The target was FMN hydrolase / 5-amino-6-(5-phospho-D-ribitylamino)uracil phosphatase from Pseudomonadota.

Target sequence: MNIVFDFGGVLFRWQPHEFFPRLLPQRANSEAATSALVADFFQGFTGDWGDFDRGVVDEVRLAQRIAWRTGLALAEVQTIIDAVPNELQPLPHTQPLLNRLRERGHRLFFLSNMPKPYAAHLERTQPLSDWFVDGIFSSRIGIIKPEPAIFHRATAQFGIAPADTVFIDDYLMNVKAASAIGWHGIHFLSASQCESNLAARGLL

Starting nanobody, numbered sequentially: EVQLVESGGGLVQAGGSLRLSCVASGITISGDLMAWYRQPPGNERDWVATIDEDFTYYADSVKGRFTVSRDNAKNTLYLQMNSLEPEDTATYYCWDVINDIWGQGTLVTVSS

All structures and binding outcomes described here were computed predictions, and none was measured in an experiment.

## Candidate 1: D52Y and I98N

Changing the binder by D52Y in CDR2 and I98N in CDR3 gave much higher predicted affinity. Y52 lay against target P148, as the aspartate had, but offered an aromatic face, which generally suits proline. N98, like the isoleucine, only grazed the target. Binder Y57 gained contact with target A149 and binder V97 with target M173, while binder D100 lost its salt bridge to target K176. Neither change could be credited alone, and both entered the running best.

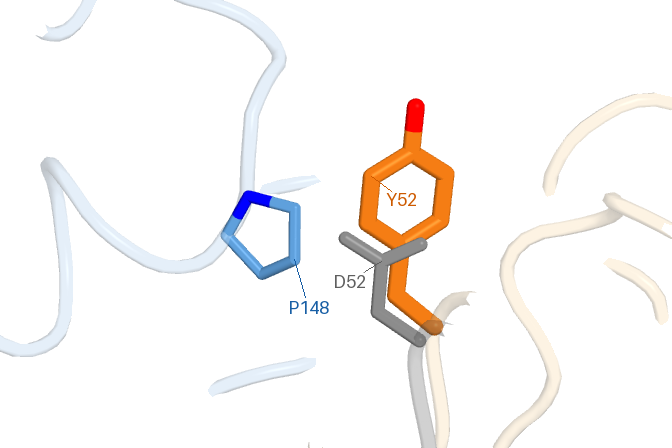
D52Y beside target P148, with the old side chain gray, the new one orange and the target blue. The close-ups each come from a single predicted structure, whose polar contacts are dashed; some don't hold up in repeat predictions, and the text doesn't count them.

## Candidate 2: D100E

D100E, in CDR3, was predicted to be strongly deleterious. The aspartate had rested against target K176, whereas the variant could not be placed reliably. Since glutamate kept the charge, side-chain length probably mattered here. The running best retained D100.

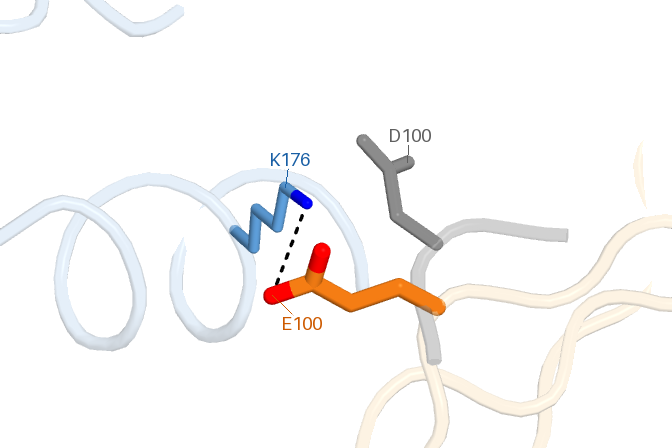
D100E with target K176.

## Candidate 3: A35V

Predicted affinity was higher with A35V in CDR1. Alanine had scarcely reached target A180, while valine settled against it, plausibly filling a small hydrophobic gap with its extra methyl groups. The salt bridge between binder D100 and target K176 also returned. V35 joined the running best.

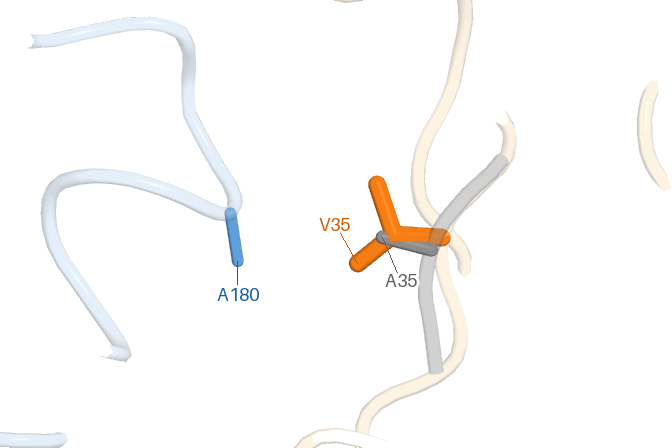
A35V with target A180.

## Candidate 4: L33I and Y57L

Together, L33I in CDR1 and Y57L in CDR2 lowered predicted affinity greatly. Position 33 kept target P148 but lost A177 and A180, and position 57 kept target H152 and I181 but lost P148. Binder F55 now met target P148, A149 and H152, and the salt bridge from binder D100 disappeared. The new contacts apparently did not compensate, and the pair was dropped.

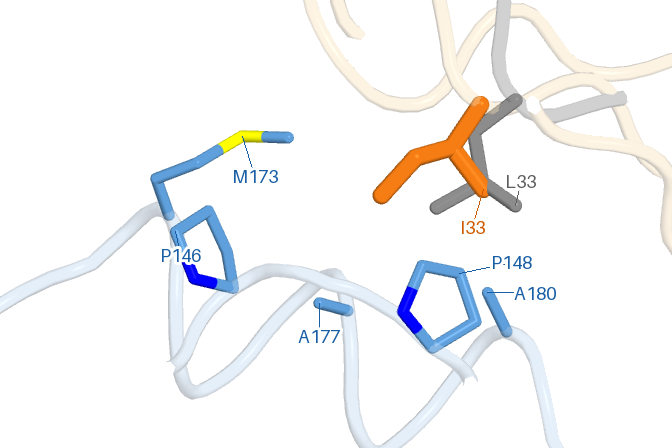
L33I with target P146, P148, M173, A177 and A180.

## Candidate 5: L33I

On its own, L33I was predicted to be beneficial. Isoleucine again held target P148 while giving up A177 and A180, and binder D100 again lost its salt bridge. However, binder V97 gained a backbone hydrogen bond to target K176, so the branching near the backbone at position 33 may have let CDR3 settle differently. I33 entered the running best. Candidate 4 differed from this design only by Y57L, which identified that change as the costly one.

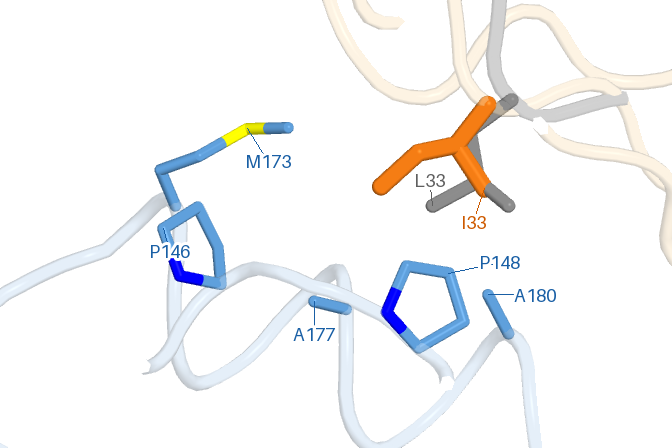
L33I among target P146, P148, M173, A177 and A180.

## Candidate 6: I33V and D100N

Predicted affinity was much lower with I33V and D100N. The binder adopted another pose, in which position 33 left target P148 and only brushed H152 and A156. N100 had no lasting contact to replace the one with target K176. Either the smaller hydrophobic group or the lost charge could have been responsible, and neither change was kept.

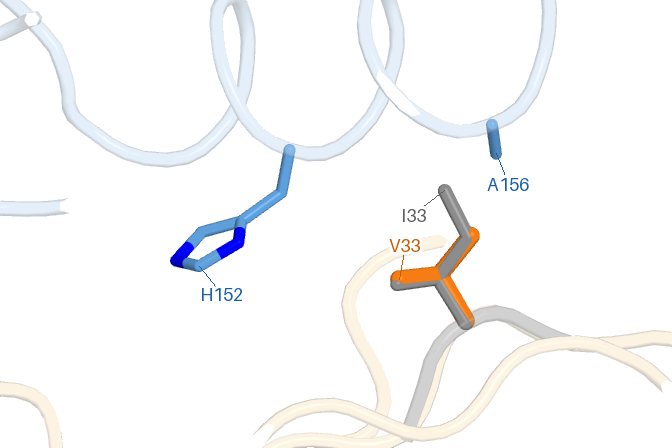
I33V with target H152 and A156, the old binder overlaid on the new pose.

## Candidate 7: N98E

N98E lowered predicted affinity. Asparagine had lightly touched target M173 and K176, but glutamate found no stable partner, and binder D100 lost contact with K176. Another negative charge so near D100 may have disturbed the loop. N98 stayed.

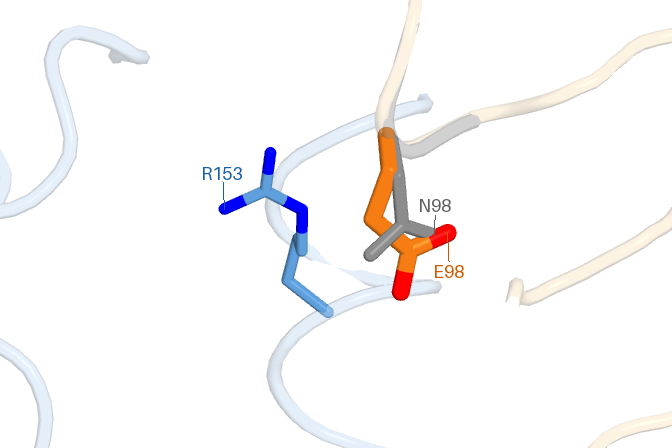
N98E with target R153, the old binder overlaid on the new pose.

## Candidate 8: D100T

With D100T, predicted affinity fell sharply. The pose changed, and threonine held neither target K176 nor any other residue consistently. A neutral, branched side chain seemed a poor substitute for a carboxylate beside lysine, and the running best was unchanged.

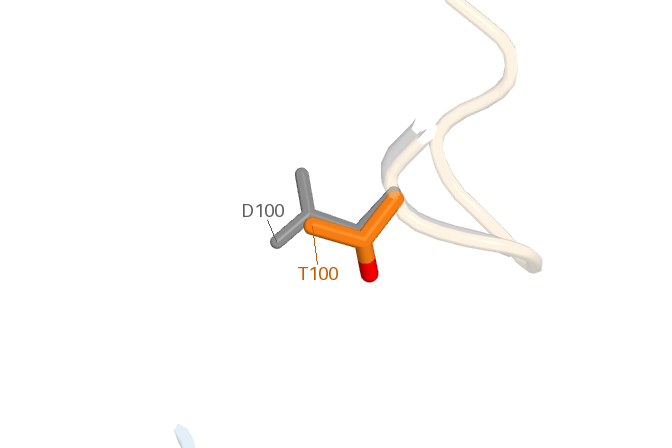
D100T, the old binder overlaid on the new pose, with no target residue near enough to draw.

## Candidate 9: W95Y

The CDR3 change W95Y was predicted to be highly deleterious. Tryptophan had lain against target K176 and S179, whereas tyrosine only skimmed K176. Binder V97 also lost its backbone hydrogen bond to that lysine. The smaller ring probably could not cover the same stretch of helix, and W95 remained.

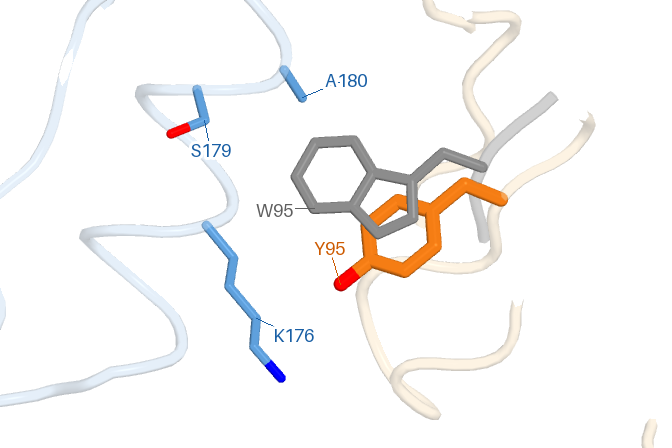
W95Y with target K176, S179 and A180.

## Candidate 10: Y57N and D100T

Combining Y57N with D100T gave much lower predicted affinity. Binder Y57 had covered target P148, A149, H152 and I181, and binder D100 had met target K176, but the variant had no dependable placement. Because D100T had already been costly alone, the effect of losing the ring could not be separated. Both changes were discarded.

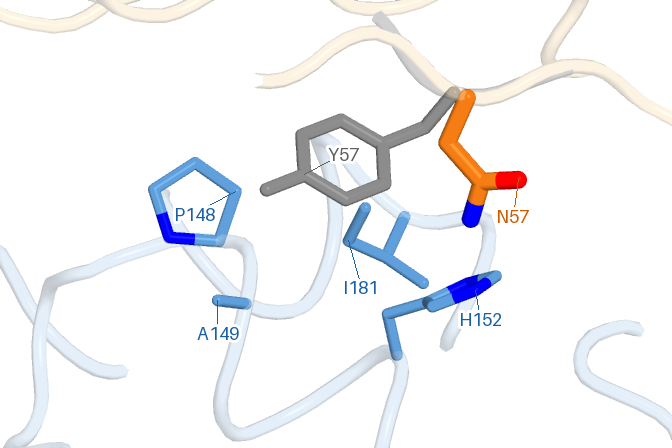
Y57N with target P148, A149, H152 and I181, the variant overlaid on the earlier pose.

## Candidate 11: I33V and W95H

The pair I33V and W95H was predicted to be strongly deleterious. Both shrank side chains at the interface, where binder I33 had touched target P148 and binder W95 had touched target K176 and S179. Reduced hydrophobic coverage was a plausible cause, although the new pose was too uncertain to show it. The running best stood.

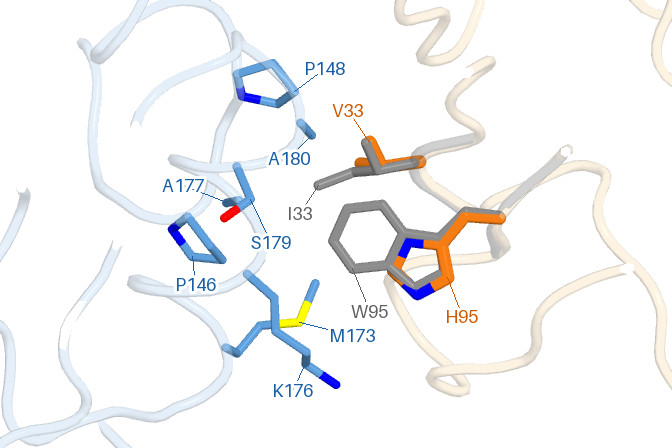
I33V and W95H with target P146, P148, M173, K176, A177, S179 and A180, the variant overlaid on the earlier pose.

## Candidate 12: D100F

D100F left predicted affinity far lower. Where aspartate had met target K176, phenylalanine lay against target I143 in a different pose. The bulky nonpolar ring had found a hydrophobic partner, but apparently at the expense of a better overall arrangement. It was not carried forward.

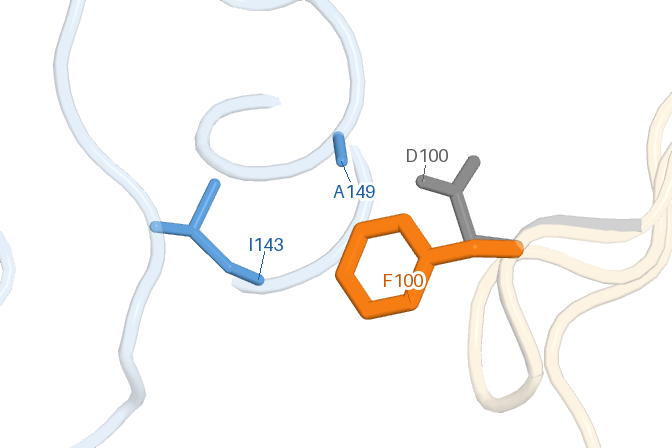
D100F with target I143 and A149, the old binder overlaid on the new pose.

## Candidate 13: I33L and Y57L

Predicted affinity dropped steeply when the reversion I33L accompanied Y57L. L33 regained target A177 and A180, while L57 lost target P148 and A149. Binder F55 picked up target P148 and H152, and binder W95 reached target A180, but binder V97 lost its backbone hydrogen bond. As in candidate 4, added contacts seemed unable to replace the broad tyrosine ring. The running best kept I33 and Y57.

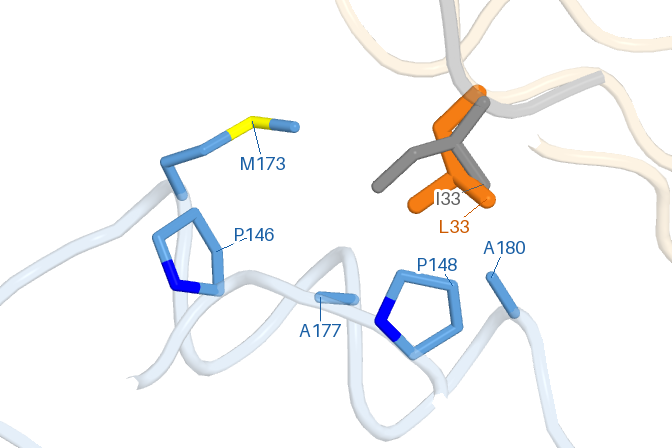
I33L with target P146, P148, M173, A177 and A180.

## Candidate 14: D100Q

D100Q was predicted to be deleterious. In an altered pose, glutamine left target K176 and made only glancing contact with target I143 and A149. Like the other replacements here, it suggested a need for both short length and negative charge. D100 was retained.

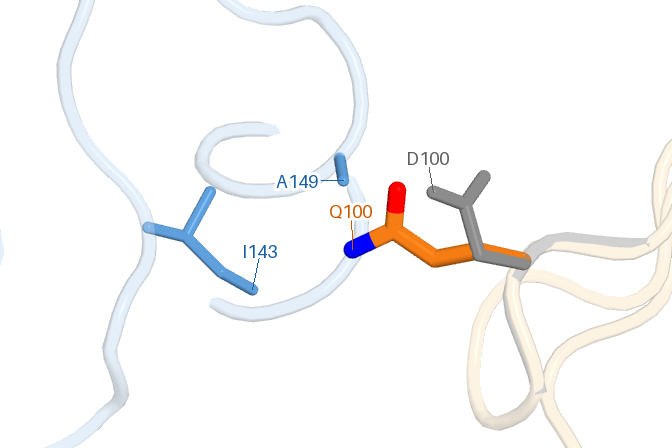
D100Q with target I143 and A149, the old binder overlaid on the new pose.

## Candidate 15: W95F

Much lower predicted affinity followed W95F. No trustworthy pose emerged to compare with the tryptophan's contacts at target K176 and S179. Taken with W95Y, this suggested that aromatic character alone was insufficient and that the larger indole mattered. The change was dropped.

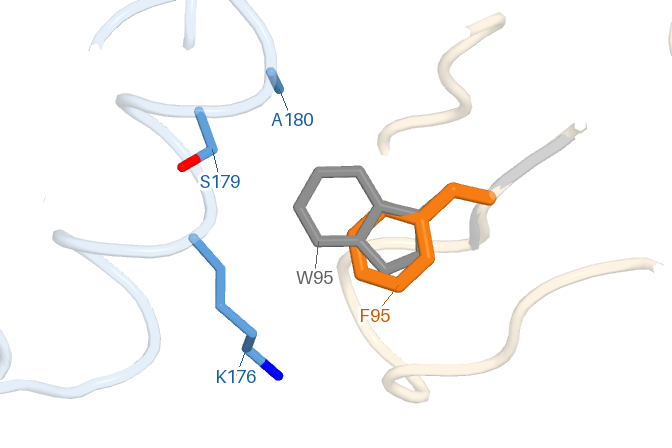
W95F with target K176, S179 and A180, the variant overlaid on the earlier pose.

## Candidate 16: V97L

V97L, in CDR3, made predicted affinity much lower. Leucine preserved valine's contacts with target M173 and K176, including the backbone hydrogen bond, and added target A177. However, binder W95 lost target S179 and binder D100 lost target K176. The longer side chain may have displaced its neighbors, and V97 stayed.

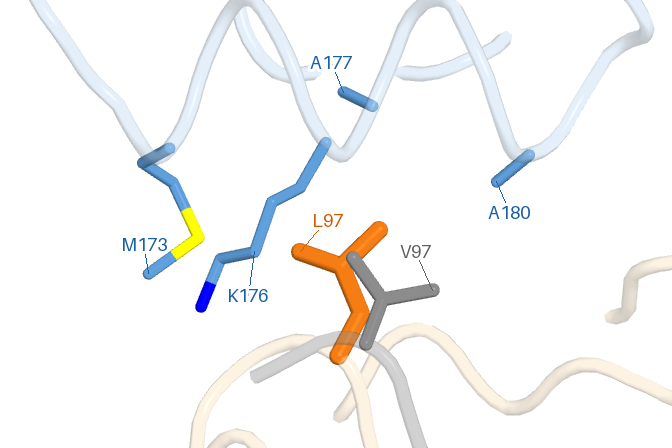
V97L with target M173, K176, A177 and A180.

## What the predictions favored

The overall best was candidate 5, which carried L33I, A35V, D52Y and I98N and had much higher predicted affinity than the starting nanobody.

Final sequence: EVQLVESGGGLVQAGGSLRLSCVASGITISGDIMVWYRQPPGNERDWVATIYEDFTYYADSVKGRFTVSRDNAKNTLYLQMNSLEPEDTATYYCWDVNNDIWGQGTLVTVSS

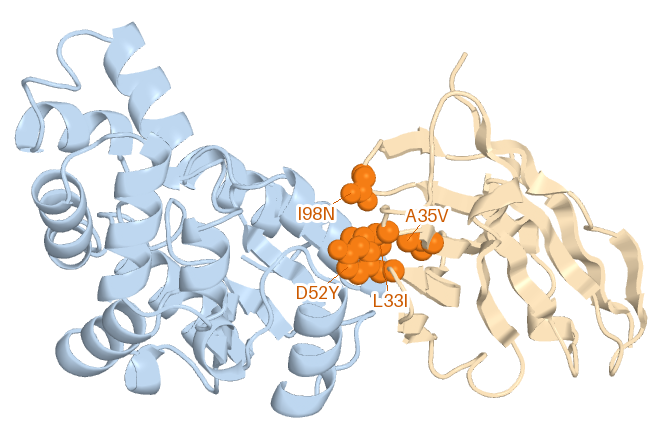
The whole final complex, with the target pale blue, the binder pale orange and the side chains that differ from the start as orange spheres.

The predictions favored closely fitted hydrophobic and aromatic side chains on this mostly helical site. Binder I33, Y52 and Y57 gathered around target P148, with Y57 extending to target A149, H152 and I181. Isoleucine was preferred over leucine at 33, and tyrosine over leucine at 57. Y52 and N98 were supported as a pair.

At target A180, binder V35 was preferred over alanine. Binder W47 and T50 hydrogen-bonded to the backbone of A180, and binder Y37 to that of target S179, although these positions were never varied.

Around target K176, the predictions favored a large indole at binder position 95, a compact valine at 97 and a short, acidic aspartate at 100, even without a salt bridge in the final model. They disfavored smaller rings at 95, leucine at 97, glutamate at 98 and every replacement tried at 100. Preserving this arrangement appeared to matter more than giving any one side chain extra contacts.